Shaping a minibinder for a ParB-like nuclease domain-containing protein

Our starting design is a 66-residue minibinder that meets its target through a long opening loop, its first two helices and a loop following the second. The target is a ParB-like nuclease domain-containing protein, possibly just one domain of it. Every structure and binding outcome here is a prediction from modeled complexes, not a measurement.

Target sequence: MAERKINTEIWLKNPRHSNYPAAADYLDLLLPRSRVQKIVAELKKEKTVLKKAKDILRASQLPLLPPENIHVKENIAKVKSGKKLSPVLLVRSERLIIADGYHRVCSIYYLSEDFDIPCRITDNR

Starting binder sequence: GDDEDGENDAAYAYSAAGRLKHLRFIVRYIRREARGRPVSAESVREQFRYYLDDDDVAEVMRMLNQ

On the binder's first helix, F25 rests against target N7, E9, I10, L111 and F115, R28 forms a salt bridge with target E9, and Y29 hydrogen bonds to target S112. Binder K21 and H22 meet target G82 and K80. Further along, binder F48, Y50 and Y51 cover a largely hydrophobic surface made of target P67, I76, V79, Y110 and L111. The opening loop reaches target R16, K78, K83 and H103.

Each design alters the running best, which to begin with is this starting binder.

Q: Binder Y14 only grazes target K80, while F25 lies against target N7, E9, I10, L111 and F115. Is Y14F+F25G a gain-of-affinity pair?

A: No, predicted affinity is about unchanged, and the running best stays. F14 has no steady partner, and G25 makes a backbone hydrogen bond to target N7. The binder shifts, bringing its H22 against target V79 and its I26 against target L111, while losing contacts with target K78 and G82. The new seating may compensate for the missing ring.

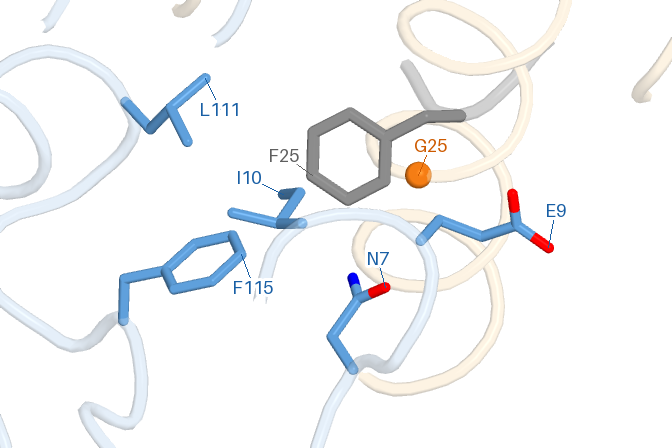
F25G beside target N7, E9, I10, L111 and F115, with the old side chain gray, the new one orange and target residues blue. In every panel, a dashed line is a polar contact in that particular model; the description keeps to bonds found in a majority of the models.

Q: Binder A10 has no steady contact, and F48, on the second helix, leans on target L111. How does A10N+F48E bind compared with the running best?

A: It is predicted to bind far more weakly, with no reliable placement on the target. A charged glutamate is a plausible misfit against leucine, though A10N may contribute.

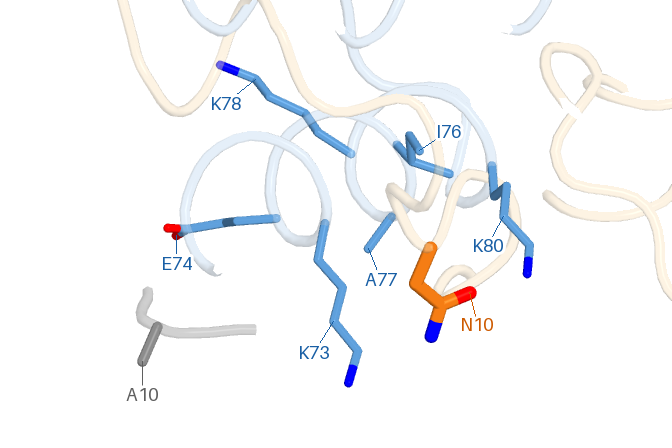
A10N laid onto the earlier pose, near target K73, E74, I76, A77, K78 and K80.

Q: Binder F25 and F48 both touch target L111, with F25 also reaching I10 and F115. Does F25I+F48H weaken or strengthen the grip?

A: It greatly weakens the predicted grip, leaving the binder's position uncertain. Since a design with glycine at 25 holds up, suspicion falls on the more polar histidine at 48, although branched isoleucine could cause trouble of its own.

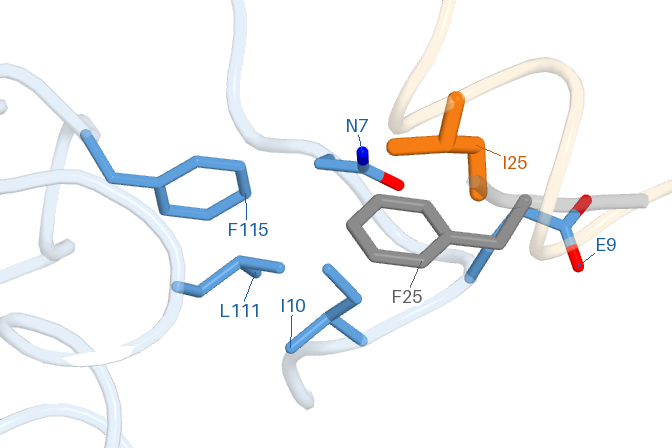
F25I among target N7, E9, I10, L111 and F115.

Q: Binder Q47, on the second helix, brushes target Y110, L111 and S112. Is Q47M a gain-of-affinity substitution?

A: No, predicted affinity drops sharply, and no convincing complex emerges. This substitution stands alone, so the loss belongs to it. Such light contacts hardly explain its size, but glutamine's amide may offer hydrogen bonding that methionine cannot.

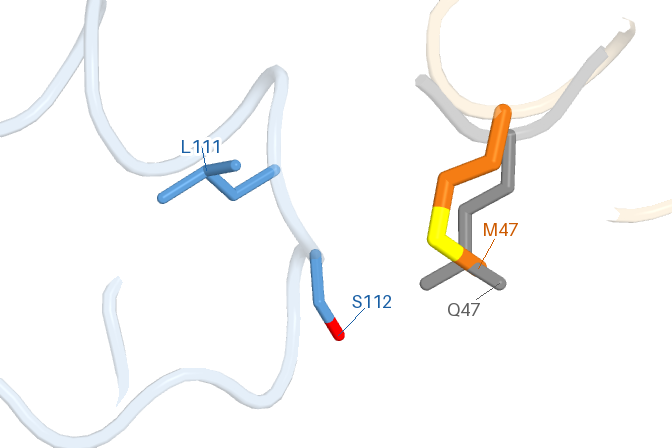
Q47M laid onto the earlier pose, beside target L111 and S112.

Q: Binder G1 skims target A22, Y26 and the stretch from A99 to Y102, and A13 skims target S81. How does G1W+A13L compare with the running best?

A: It is expected to bind much more weakly, and its placement is unresolved. Both substitutions add bulk where there may be little room, but we cannot separate their effects.

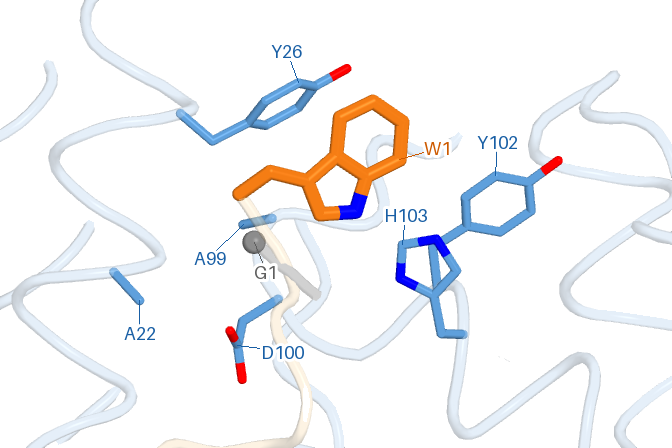
G1W near target A22, Y26, A99, D100, Y102 and H103.

Q: Binder A13 brushes target S81. Y51 sits against target I76, V79, Y110 and L111 and hydrogen bonds to the backbone of target S107. Does A13V+Y51F loosen or tighten the grip?

A: It tightens the predicted grip, and this design becomes the running best. F51 keeps the hydrophobic contacts without the hydrogen bond, V13 has no steady partner, and binder D2 no longer rests on target H103. Perhaps burying the hydroxyl costs more than its bond repays, though valine could also help by shaping the loop.

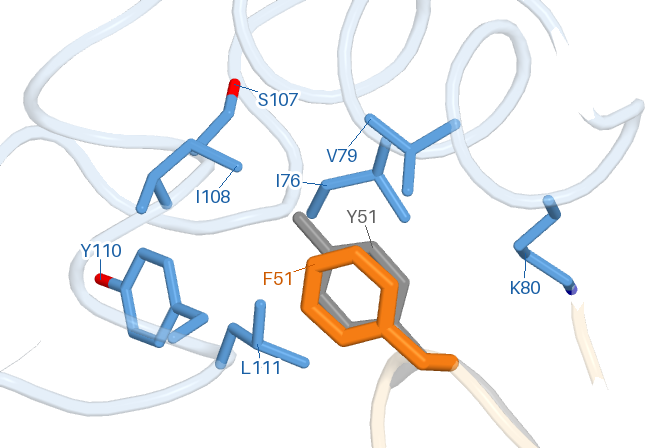
Y51F among target I76, V79, K80, S107, I108, Y110 and L111.

Q: Binder H22 rests on target K80, and F51 on target I76, V79, Y110 and L111. Does H22Q+F51Q bring a gain in affinity?

A: No, computed affinity falls steeply, and the binder finds no dependable seat. A polar amide probably serves that hydrophobic patch poorly, although H22Q may share the blame.

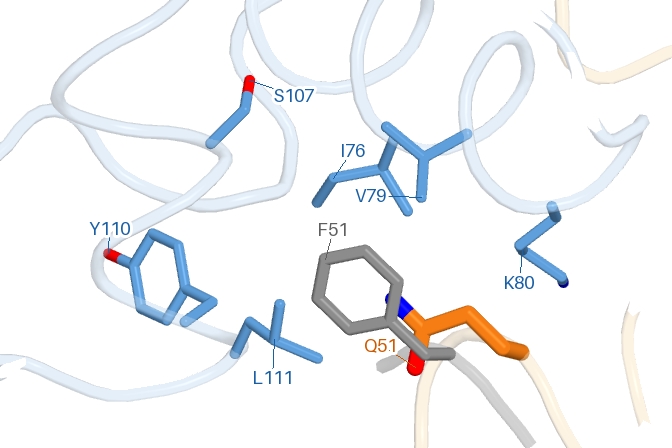
F51Q laid onto the earlier pose, with target I76, V79, K80, S107, Y110 and L111.

Q: Binder D3 has no steady contact, while Y50 lies against target P67 and Y110. How does D3L+Y50W bind relative to the running best?

A: Far more weakly, by prediction, with no trustworthy arrangement of the chains. Tryptophan may be too broad for this spot, and D3L also removes a charge from the opening loop.

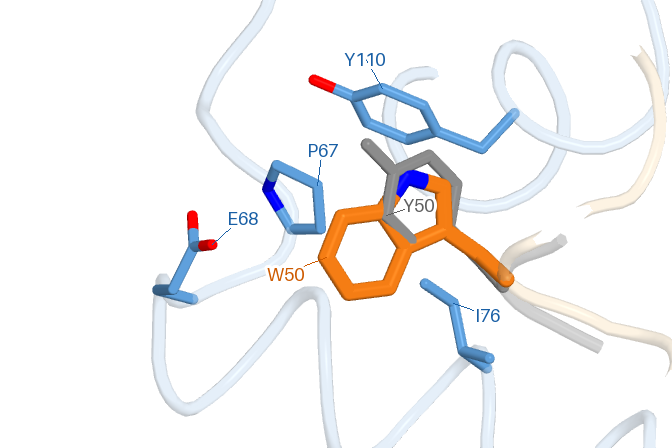
Y50W beside target P67, E68, I76 and Y110.

Q: Binder G6 has no lasting partner, and Y50 again meets target P67 and Y110. Does G6A+Y50F weaken or strengthen the hold?

A: It weakens the modeled hold severely, and the pose becomes doubtful. The contacts do not explain why such small changes cost so much. Tyrosine's hydroxyl may matter here, or the loop may need glycine's flexibility.

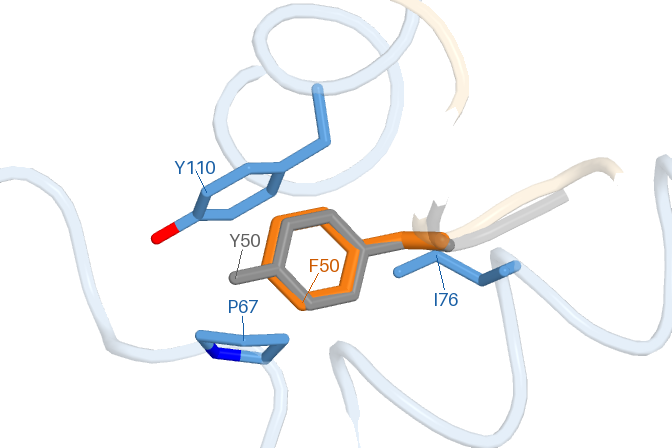
Y50F beside target P67, I76 and Y110.

Q: In the running best, binder E7 has no steady contact, and F51 covers target I76, V79, Y110 and L111. Is E7Q+F51L a gain-of-affinity pair?

A: No, it greatly reduces predicted affinity and yields no credible pose. Leucine is hydrophobic but smaller and not flat, so the patch may need a ring. The lost charge at 7 is another possible cause.

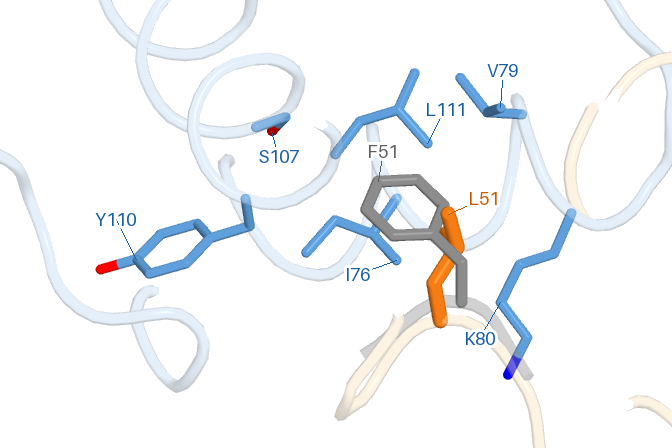
F51L laid onto the earlier pose, with target I76, V79, K80, S107, Y110 and L111.

Q: Binder G18, on the first helix, just reaches target K80, S81 and G82, and Y50 touches target P67 and Y110. How does G18Y+Y50N compare with the running best?

A: It is predicted to bind much more weakly, without a settled position. Asparagine cannot offer a ring to the target's proline and tyrosine, and a large residue at 18 may crowd the target. Either could be responsible.

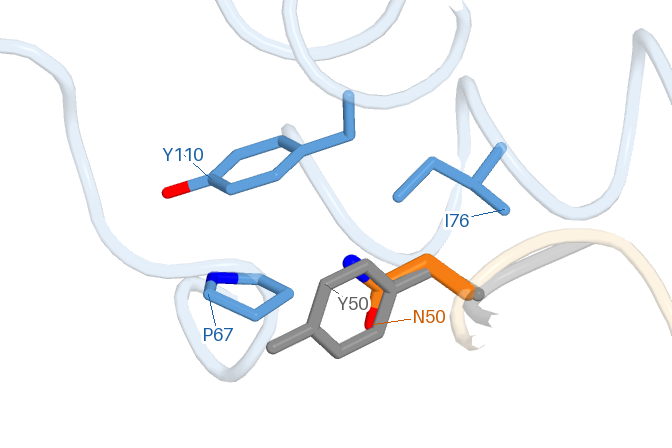
Y50N near target P67, I76 and Y110.

Q: Binder E4 now forms a salt bridge with target R16 and a hydrogen bond with target S18, while G18 skirts target K80, S81 and G82. Does E4Y+G18N weaken or strengthen the grip?

A: It weakens the expected grip greatly, and the binder cannot be placed reliably. Tyrosine lacks the charge that pairs with arginine, and asparagine adds a side chain where space may be short.

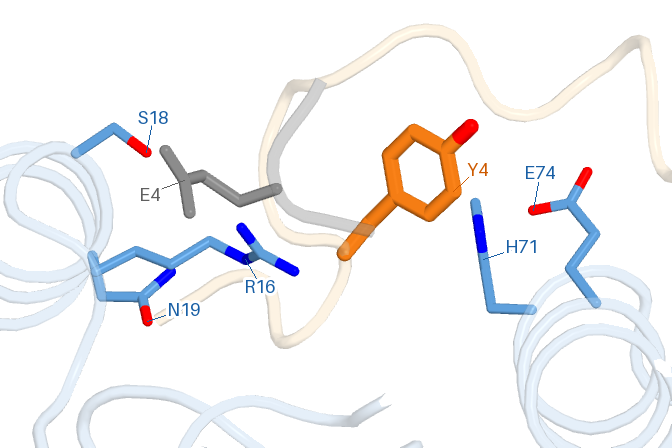
E4Y laid onto the earlier pose, near target R16, S18, N19, H71 and E74.

Q: Binder Y14 has no steady contact, and H22 leans on target K80. Is Y14R+H22S a gain-of-affinity pair?

A: Yes, predicted affinity improves, and we carry both substitutions forward. R14 and S22 each lie against target K80 and hydrogen bond to its backbone. That exposed backbone, at the end of a target helix, seems to welcome polar partners. We cannot say which substitution contributes more.

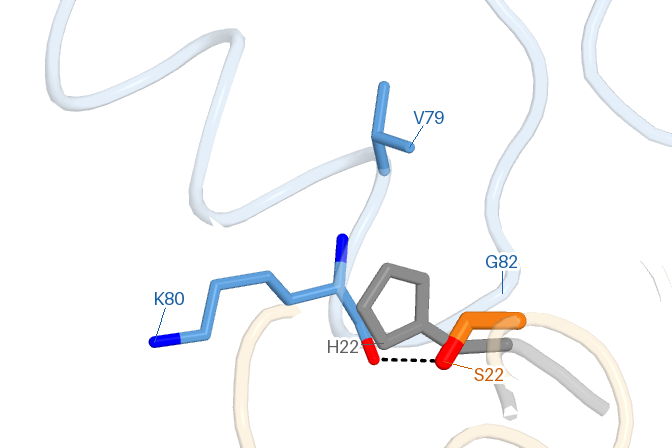
H22S beside target V79, K80 and G82.

Q: Binder G6 lacks a steady partner, and Q47 now hydrogen bonds to the backbone of target L111. How does G6D+Q47N bind compared with the running best?

A: It is predicted to bind more weakly. D6 only brushes target S18, and N47 grazes target Y110 and L111 without the hydrogen bond. Asparagine is probably too short to reach, which fits the idea that this position needs a well-placed amide, though G6D may also cost something.

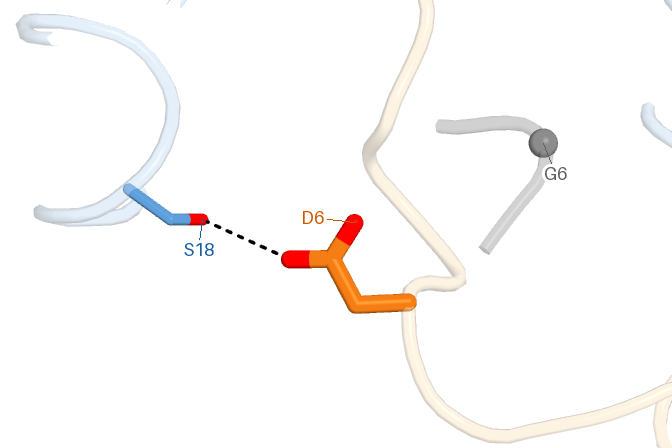
G6D near target S18, with the old binder laid onto the new pose.

Q: Binder A11 lightly touches target K83, and R14 lies along target K80, bonding to its backbone. Does A11E+R14E loosen or tighten the grip?

A: It loosens the predicted grip greatly. Neither glutamate finds a steady partner, despite the nearby target lysines. Binder F25 gains target V79 but loses N7 and F115, and binder R28 no longer nestles against target E9. Glutamate cannot donate a hydrogen bond as arginine does, which may matter more here than charge attraction.

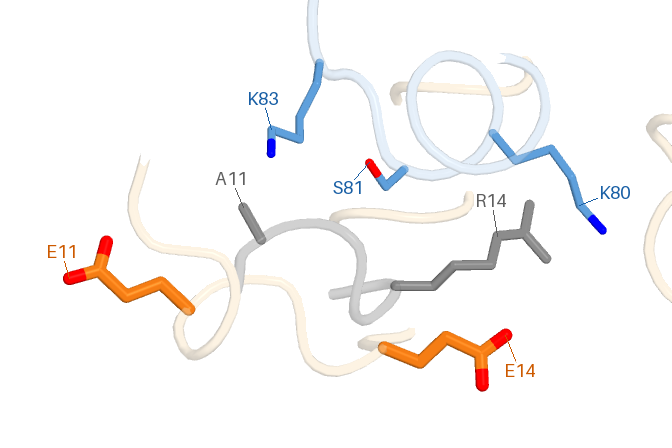
R14E and A11E near target K80, S81 and K83.

Q: Binder R24 has no steady contact, while F51 touches target I76, V79, K80, Y110 and L111. Does R24K+F51Y bring a gain in affinity?

A: No, it reduces predicted affinity. K24 makes no steady contact either, while Y51 keeps the ring's contacts and restores the hydrogen bond to the backbone of target S107. The two comparisons of tyrosine with phenylalanine both suggest that the hydroxyl is unhelpful here, though each includes a second substitution.

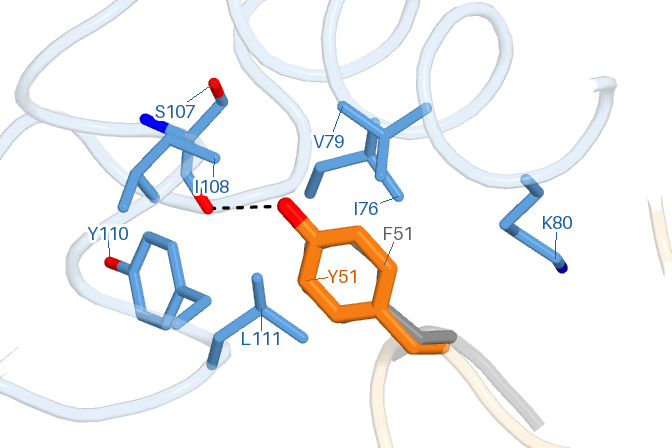
F51Y among target I76, V79, K80, S107, I108, Y110 and L111.

Q: Binder F48 rests against target L111. How does the F48Y variant bind compared with the running best?

A: It is predicted to bind more tightly, and becomes the running best. Y48 keeps the contact with target L111, while binder S22 moves its hydrogen bond from the backbone of target K80 to that of V79. The gain belongs to this substitution, but the contacts do not fully explain it. Unlike glutamate or histidine, tyrosine preserves the six-membered ring, and its hydroxyl may subtly adjust the seating.

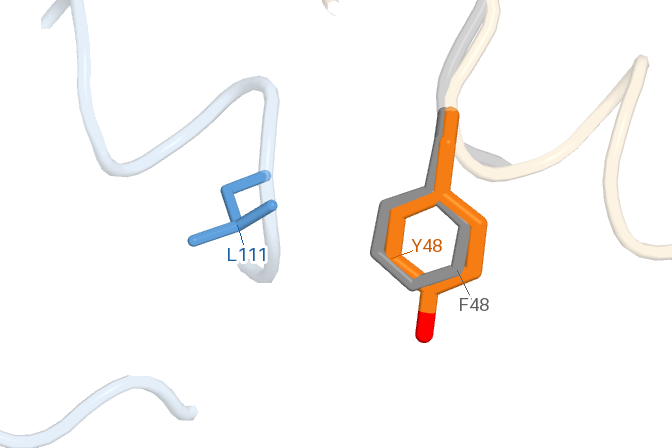
F48Y beside target L111.

Q: Binder G6 now skims target E74 and K78, and V13 skims target S81. Does G6D+V13A weaken or strengthen the hold?

A: It weakens the computed hold greatly. Neither new residue has a steady contact, and the binder shifts. Its Y12 leaves target K78 and its R14 lets go of target K80, while its S22 bonds to the K80 backbone again. Positions 6 and 13 may help by shaping the loop so that other residues can reach the target.

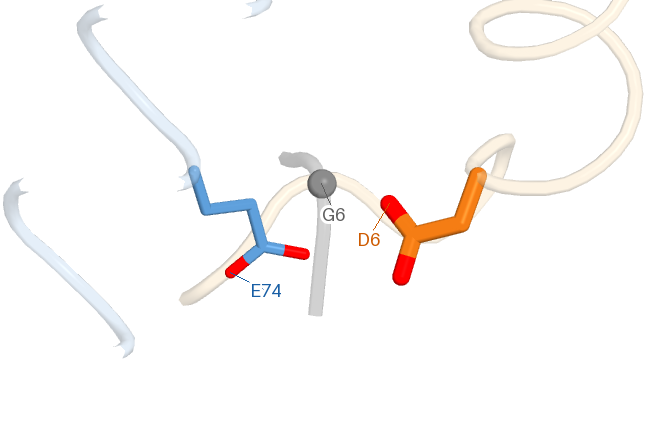
G6D near target E74, with the old binder laid onto the new pose.

Q: Binder E4 forms a salt bridge with target R16, and R28 lies against target E9, forming another. Is E4A+R28I a gain-of-affinity pair?

A: No, predicted affinity falls sharply, and no dependable complex appears. Neither replacement can form a salt bridge, which is the likely reason, though we cannot tell which loss matters more.

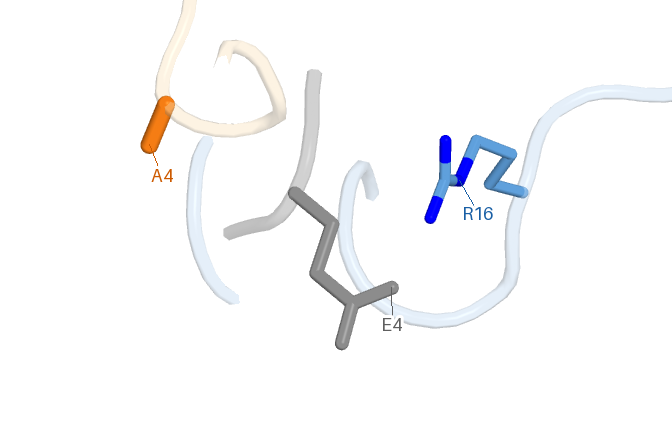
E4A laid onto the earlier pose, beside target R16.

The best design overall carries A13V+Y14R+H22S+F48Y+Y51F. It is predicted to bind far better than the start, with a confidently modeled interface.

Final binder sequence: GDDEDGENDAAYVRSAAGRLKSLRFIVRYIRREARGRPVSAESVREQYRYFLDDDDVAEVMRMLNQ

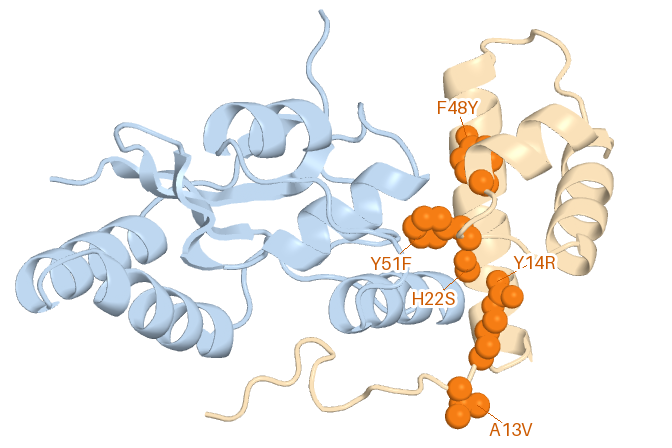
The whole final complex, with the target pale blue, the binder pale orange and side chains that differ from the start as orange spheres.

What, then, does this target want? The predictions favor aromatic rings over its hydrophobic surface: binder Y48 against target L111, Y50 against target P67 and Y110, and F51 against target I76, V79, Y110 and L111. Binder F25 and Y29 extend the cover toward target F115, although a design without the ring at 25 holds level by shifting.

Around that surface, the predictions favor hydrogen bond donors for the target's backbone, with binder R14 reaching K80, S22 reaching V79, and glutamine kept at 47 near L111. They also favor keeping binder E4 opposite target R16 and binder R28 opposite target E9, along with glycine at 6 and 18 and valine at 13.

They argue against glutamate or histidine at 48, a nonaromatic residue at 51, any of the tested replacements for Y50 or Q47, and acidic residues at 6, 11 or 14. Most of these preferences come from paired substitutions and remain inferences, since only Q47M and F48Y are tested alone.